# Editing a minibinder against diadenosine hexaphosphate hydrolase

The target is diadenosine hexaphosphate hydrolase: MDYVKYIRSLVGNKKIIMTAGAVIIYNDKDEILLQHRGDDHFWGLPGGIMEIGEKPNETAIREAFEETGYNIEITDYLGDYHNFNKSWPGGDEAHIICFIYQGVIISGEMVIDGKETLDLKWFNMHDLPNIDAIDHVKAISDYYNKK

The starting design is a 68-residue minibinder: MTEEERKKRIREQIEDLEEVIEENRTILKNMAEEPPEFKPTEEMVEFNKKILEGYLKKLKRLKEELAQ

Computed backbone of the complex, before any changes:
């Protein structure tokens, strides 16, 4: 069952805590893979809301495959990042706790499905697009500043 | 959602954003104050400036939405 649809059927638009997993997929050229997201039409990290029964690293791996077509291997855990006031069209609100990992591609091929993913591109630190999700921006900033 | 609820939500998003803007300004200040042997590269300074620019663009957009 889609957990987001399930919980919204119970609570409506009320602001709730939701947990997510996401991943900074990097390569040996010091580039990261970003997704032009279909849900809000902004660029961001591959990732999404945890399903019941998942650990956050499993969420990151599953969402990476669903959104990019790539199977990834987690190489590090970056941390938990917060968007206290995430909102969606239609009025849904949440405090998002996002567990963000680092990972590399081990197999698969790039898939742009035109629904969840409108585009996928590799970016270096000098040409990052505008990213709306402040939790994603903070994680990317930490990723580069810790190097 | 009522107009009051919409504006309250946007004000809260602005407050969150202003906090991360201040954190980023502190990062840039600290970089400028590092002794020469620990001075960050020009690339890292420019990167953090671009992060701040992105936050400021979002802040402008949220303020425009609040004014609607």
């Amino acid at each position: 069952m889609d957990y987001v649809k399930y919980i919204r059927s119970l609570v409506g638009n009320k602001k709730i805590i939701m947990t997510a997993g996401a991943v900074i997929i990097y390569n040996d050229k010091d580039e990261i893979l970003l997704q032009h997201r279909g849900d809000d039409h902004f660029w961001g990290l591959p990732g999404g809301i945890m399903e019941i029964g998942e650990k956050p690293n499993e969420t990151a791996i599953r969402e990476a495959f669903e959104e990019t077509g790539y199977n990834i291997e987690i190489t590090d855990y970056l941390g938990d990042y917060h968007n206290f006031n995430k909102s969606w069209p239609g009025g849904d609100e949440a405090h998002i706790i996002c567990f963000i990992y680092q990972g590399v591609i081990i197999s698969g091929e790039m898939v742009i499905d035109g629904k969840e993913t409108l585009d996928l591109k590799w970016f270096n630190m000098h040409d990052l697009p505008n990213i709306d999700a402040i939790d994603h921006v903070k994680a990317i900033s930490d990723y580069y500043n810790k190097k | 959602m009522t107009e009051e609820e919409r504006k309250k939500r946007i004000r809260e998003q602005i407050e969150d954003l202003e906090e991360v803007i201040e954190e980023n300004r502190t990062i840039l200040k600290n970089m400028a104050e590092e002794p020469p042997e620990f001075k960050p590269t020009e690339e890292m300074v420019e990167f953090n400036k671009k992060i701040l620019e992105g936050y400021l663009k979002k802040l402008k957009r949220l303020k425009e939405e609040l004014a609607q």

All structures and binding outcomes here are computed predictions, not measurements.

## Candidate 1: Q13N and N48Y

With Q13N in helix 1 and N48Y in helix 2, predicted binding is much weaker than for the starting design. Originally, Q13 hydrogen-bonds to the target's S87 and the backbone of its N85, while N48 hydrogen-bonds to target N145. A shorter amide may fall short, and tyrosine may be too bulky, but the candidate cannot be placed reliably enough to check either idea. The starting design remains the current lead.

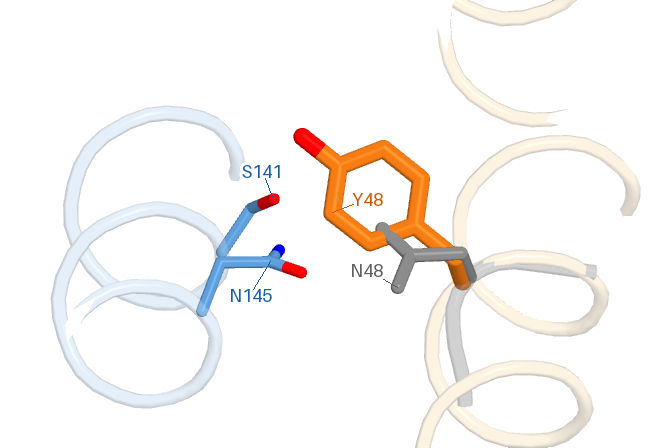
N48Y laid onto the earlier pose near target S141 and N145, with the old side chain gray, the new one orange and target residues blue. In every panel, a dashed line is a polar contact in that particular model; only those that persist from model to model count as bonds in the text.

## Candidate 2: E12N and M44L

E12N in helix 1 and M44L in helix 2 make predicted binding stronger. Binder position 12 only grazes target N85 before and after. Leucine keeps methionine's contacts with target Y144 and N145 but gives up M125, while the binder's F47 gains target I140 and helix 1 loses some packing. The shorter leucine may let F47 settle more deeply, though neither edit is tested alone. Both are carried into the current lead.

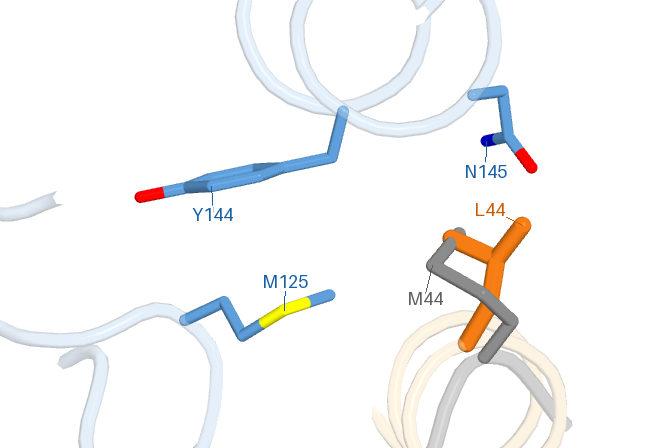
M44L beside target M125, Y144 and N145.

## Candidate 3: E23S and E43D

Shortening two glutamates, through E23S in helix 1 and E43D in helix 2, leaves predicted binding far weaker. E23 forms a salt bridge with target K138, which serine hardly reaches. D43 retains the hydrogen bond to target H126 and rests against that residue instead of M125. The lost charge pair seems the likelier cost, and neither edit is kept.

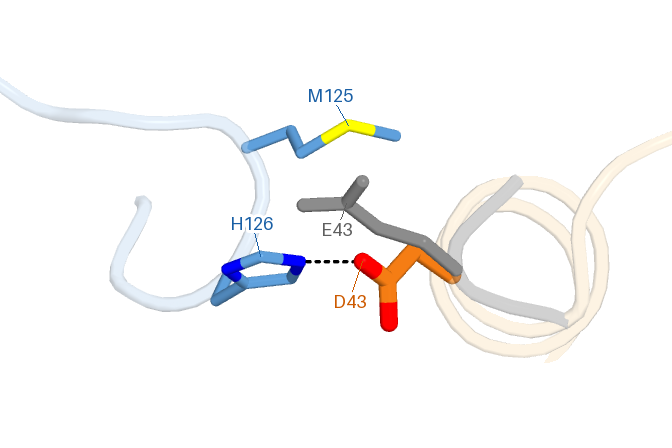
E43D with target M125 and H126.

## Candidate 4: E23N and R61H

Pairing E23N with R61H, near the end of helix 2, gives much weaker predicted binding. In the current lead, E23 pairs with target K138 and R61 with target D132. Asparagine is neutral and histidine mostly so, which would remove a salt bridge from each helix. That remains an inference, since the candidate has no dependable pose.

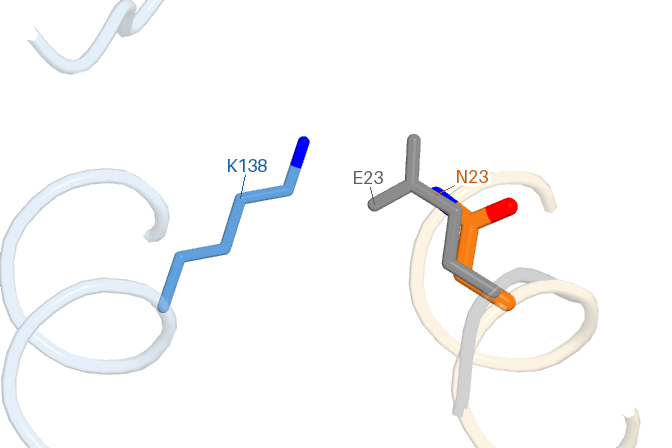
E23N next to target K138.

## Candidate 5: F47W and Y55H

After two aromatic swaps in helix 2, F47W and Y55H, predicted binding is far weaker. F47 nestles among target M125, L128, I140, S141 and Y144. With tryptophan, the binder sits differently: the ring keeps target L128 and I140, reaches I131 and V137, and hydrogen-bonds to the P129 backbone. H55 loses tyrosine's contact with target V137 and merely brushes D132. The larger ring may not fit the original site, although the change at 55 could also move the binder.

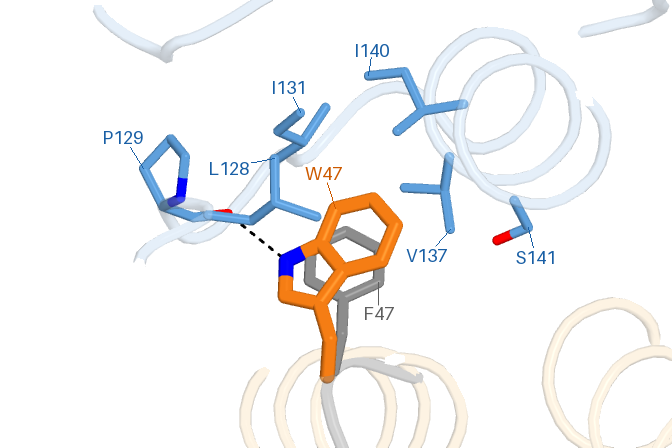
F47W, with the old binder laid onto the new pose, among target L128, P129, I131, V137, I140 and S141.

## Candidate 6: V20S and G54I

V20S in helix 1 and G54I in helix 2 together yield stronger predicted binding. Binder position 20 makes no lasting contact either way. Isoleucine, however, reaches target V137 where glycine offered nothing, and should also favor the helix. The binder's K50 now lies against target L128 and hydrogen-bonds to its backbone, Q13 regains packing against target N85, and L44 loses target Y144. Filling a hydrophobic gap plausibly explains the gain, though G54I is not isolated. Both edits join the current lead.

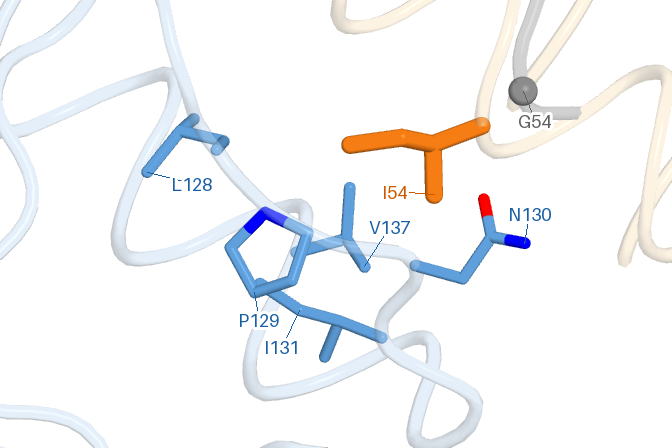
G54I facing target L128, P129, N130, I131 and V137.

## Candidate 7: K8R and R9I

The neighboring helix 1 edits K8R and R9I weaken predicted binding. R9 forms a salt bridge with target E93 and a hydrogen bond to the backbone of target G91. Isoleucine still touches E93 but can make neither polar interaction. R8 picks up the salt bridge, where K8 had no steady contact, so moving the charge one position along apparently fails to replace everything R9 does.

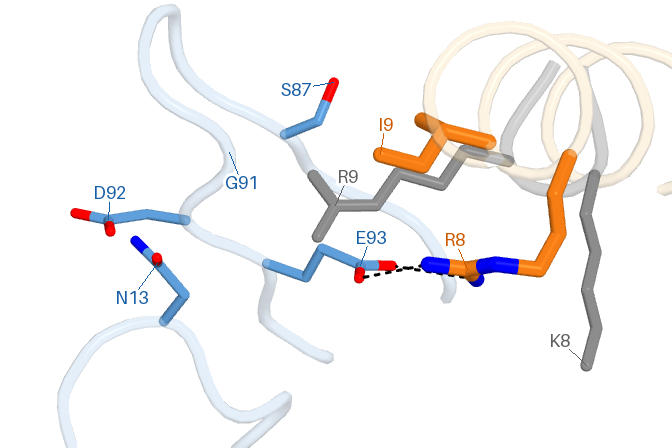
R9I and K8R near target N13, S87, G91, D92 and E93.

## Candidate 8: E34A and K57A

With E34A in the binder's loop and K57A in helix 2, predicted binding is essentially unchanged. Position 34 has no persistent target contact, and position 57 only skims target N130 as either residue. The binder's I54 adds a contact with target I131, to no evident benefit. Both trimmed side chains look dispensable, but the current lead stays as it is.

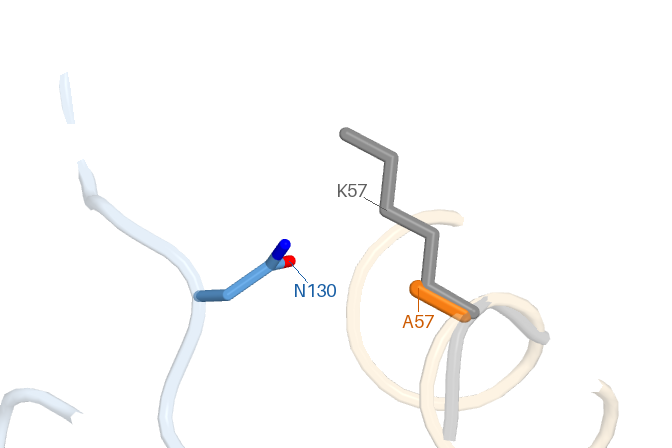
K57A beside target N130.

## Candidate 9: M31F and R61E

Combining M31F in helix 1 with the charge reversal R61E makes predicted binding much weaker. Binder position 31 stays at the fringe of target N145. R61 lies against target F42 and pairs with D132, whereas glutamate holds neither and may be repelled by the aspartate. Helix 1 gains contacts with target F84, N85 and N145, but its R9 lets go of target G91 and E93, so the changes extend well beyond the edited sites.

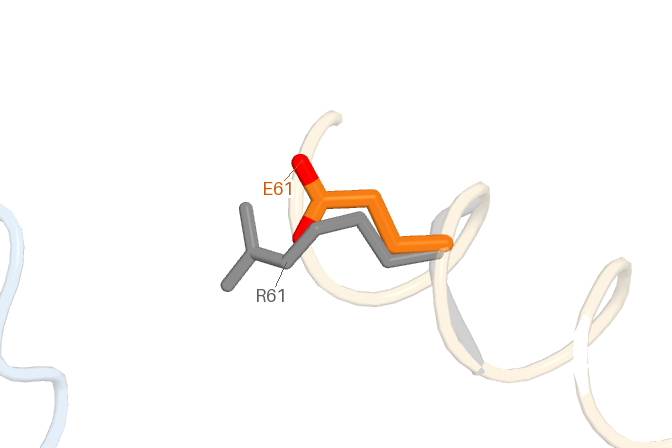
R61E, with the old binder laid onto the new pose and no target residue close enough to draw.

## Candidate 10: R9I and F47L

When R9I is joined by F47L, predicted binding is far weaker. I9 loses arginine's interactions with target G91 and E93 and meets target K15 and N85 instead. L47 keeps target M125 and Y144 but no longer reaches L128, I140 or S141. Leucine probably underfills a site that suits phenylalanine, though the two edits' effects cannot be separated.

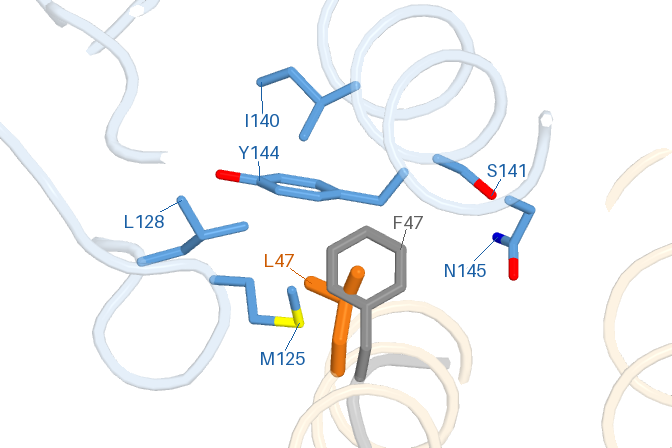
F47L among target M125, L128, I140, S141, Y144 and N145.

## Candidate 11: I54F and Y55L

I54F and Y55L, side by side in helix 2, give weaker predicted binding. Both positions press against target V137 in the current lead. F54 lies instead along the target loop at L128, P129 and N130, and L55 scarcely reaches V137. The binder's K50 also loses its hold on target L128. The new loop contacts seem a poor exchange for covering the valine.

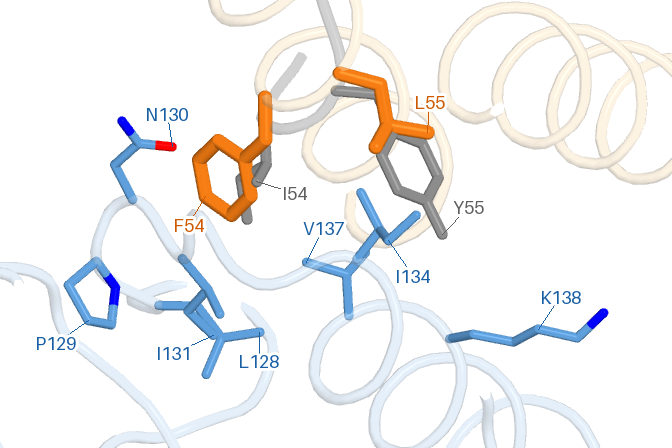
I54F and Y55L with target L128 to I131, I134, V137 and K138.

## Candidate 12: Q13E and N48L

Replacing two amides through Q13E and N48L weakens predicted binding sharply. Glutamate still rests on target N85 but loses the backbone hydrogen bond, as expected for a side chain without a donor. Leucine cannot reproduce the bond from N48 to target N145, and makes only glancing contact there and at S141. Similar size appears insufficient without the hydrogen-bonding groups.

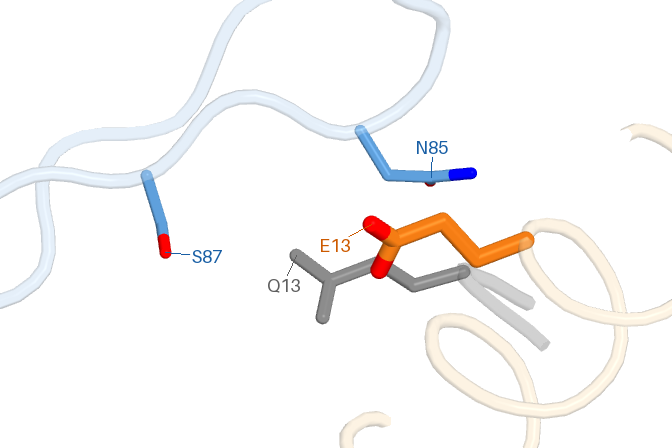
Q13E near target N85 and S87.

## Candidate 13: L44F and K57L

For L44F and K57L, both in helix 2, predicted binding comes out weaker. F44 leans on target M125 in place of leucine's contact with N145, while position 57 remains marginal to target N130. Since alanine was tolerated at 57, the ring at 44 is the likelier cause, but the contacts do not show clearly why.

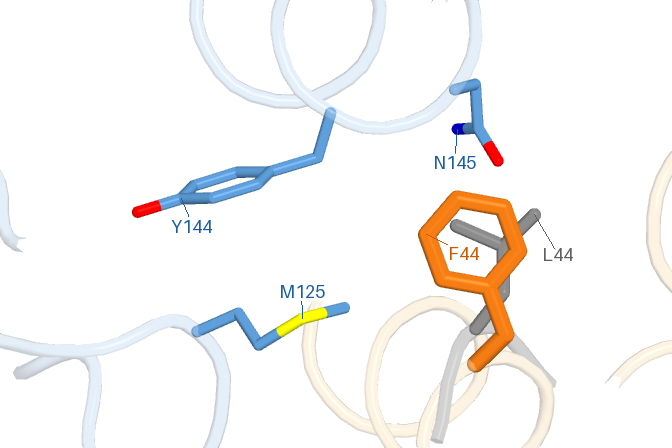
L44F with target M125, Y144 and N145.

## Candidate 14: Q13E and I51F

Q13E returns with I51F in helix 2, and predicted binding is much weaker. In the current lead, I51 fits against target V137 and S141, and Q13 bonds to the backbone of target N85. No trustworthy pose emerges for this candidate. Phenylalanine might crowd the target helix, but Q13E was also present in the previous large drop and could be enough by itself.

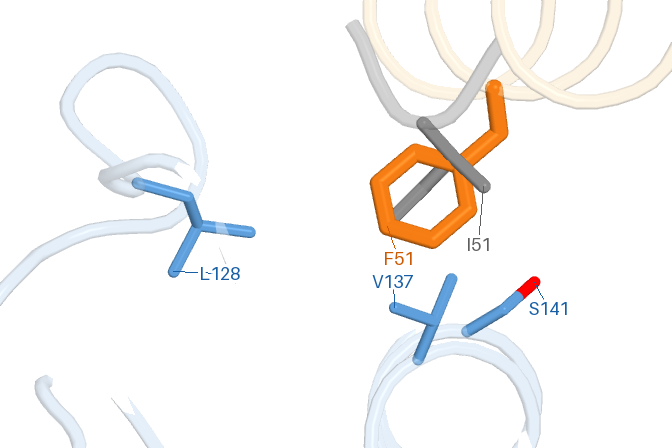
I51F near target L128, V137 and S141.

## Candidate 15: F47E and K50E

Putting two acids into helix 2, F47E and K50E, makes predicted binding far weaker. The binder's placement is too uncertain to assign new contacts. Presumably, E47 would bury a charge in the largely hydrophobic site that phenylalanine fills, and E50 could not donate lysine's hydrogen bond to the backbone of target L128.

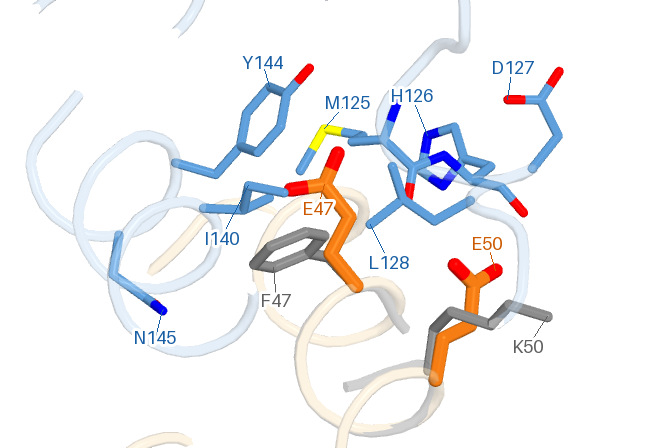
F47E and K50E laid onto the earlier pose, with target M125 to L128, I140, Y144 and N145.

## Candidate 16: K57R and R61N

K57R with R61N results in weaker predicted binding. R57 makes fuller contact with target N130 than lysine did, but N61 loses both target F42 and the salt bridge to D132. In helix 1, R9 loses its bond to target G91 and N12 its packing against target N85. An arginine one turn earlier does not seem to substitute for R61.

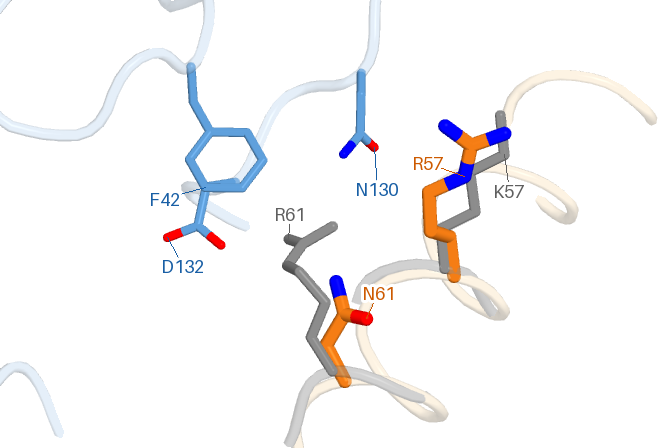
R61N and K57R with target F42, N130 and D132.

## Candidate 17: N12E and N48F

N12E, which restores the starting residue, and N48F together leave predicted binding much weaker. N12 sits against target N85 in the current lead, while glutamate only grazes it and target K15. F48 touches target N145 without the hydrogen bond, the binder's L44 loses N145, and R9 loses its bond to target G91. Every replacement of N48 accompanies a large drop, suggesting that a small polar residue belongs here, although each comes with a second edit.

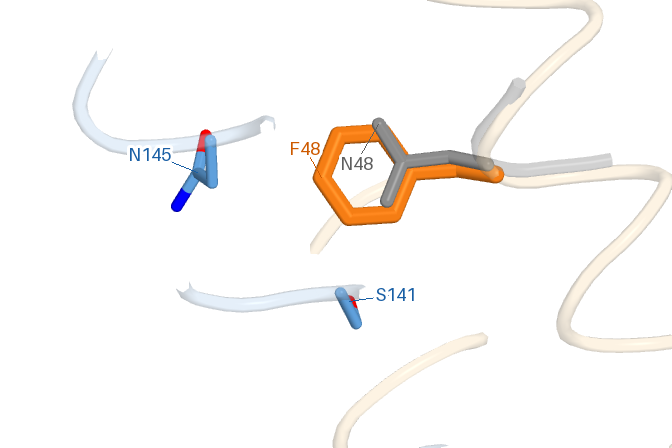
N48F beside target S141 and N145.

## Candidate 18: N12K and I54Q

With N12K and I54Q, predicted binding is far weaker. K12 makes little contact with target N85. Q54 trades packing against target V137 for hydrogen bonds to the backbone of P129 and I131. The binder's K50 shifts from target L128 to H126, L17 gains target I134, and R9 loses target G91. As with F54, engaging the target loop apparently does not make up for leaving V137, though N12K may contribute.

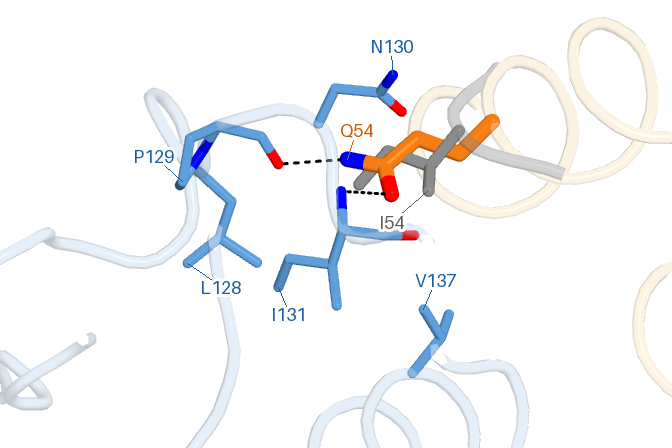
I54Q facing target L128, P129, N130, I131 and V137.

## Candidate 19: D16N and E43K

D16N in helix 1 and E43K in helix 2 produce much weaker predicted binding. N16 lies against target F84 instead of hydrogen-bonding to N85, and K43 leaves target H126 for a faint contact with M125. The binder's N12 and Q13 also lose interactions with N85, and R9 its bond to target G91, while L17 and Y55 gain target I134. Disruption around N85 is a plausible cause, as is the charge reversal at 43.

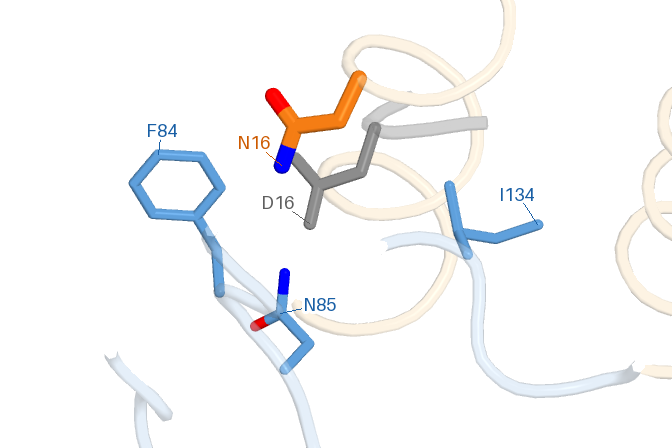
D16N near target F84, N85 and I134.

## The final design and what the target wants

The best design is candidate 6, which carries E12N, V20S, M44L and G54I. It has stronger predicted binding than the start and a confidently modelled interface.

Its sequence is: MTEEERKKRIRNQIEDLEESIEENRTILKNMAEEPPEFKPTEELVEFNKKILEIYLKKLKRLKEELAQ

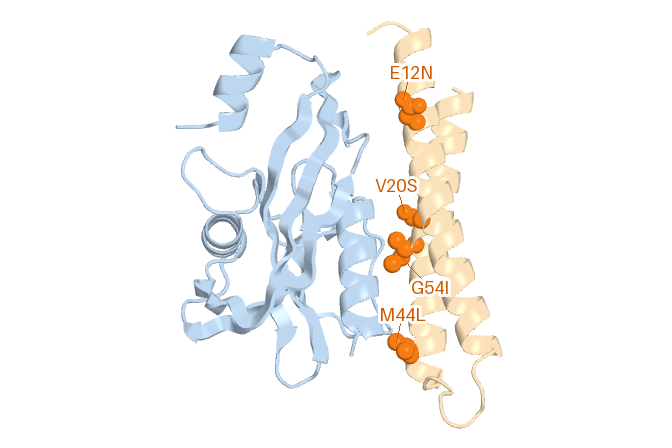
The final complex, with the target pale blue, the binder pale orange and side chains that differ from the start as orange spheres.

The predictions favor a closely fitted hydrophobic face on helix 2. Phenylalanine at binder position 47 fills the site formed by target M125, L128, I140, S141 and Y144, with leucine nearby at 44. The binder's I51, I54 and Y55 cover target V137.

Around this core, they favor precisely placed polar groups. The binder's N12, Q13 and D16 gather around target N85, N48 hydrogen-bonds to target N145, K50 bonds to the backbone of target L128, and E43 rests on target H126. Complementary charges tie R9 to target E93, E23 to target K138, and K58 and R61 to target D132.

Because the edits come in pairs, the preference at any single position is an inference. Still, the predictions argue against resizing or charging binder position 47, adding rings at 44, 48, 51 or 54, making 54 polar, and removing the established salt bridges or hydrogen bonds. Binder positions 20, 34 and 57 appear to offer the most freedom.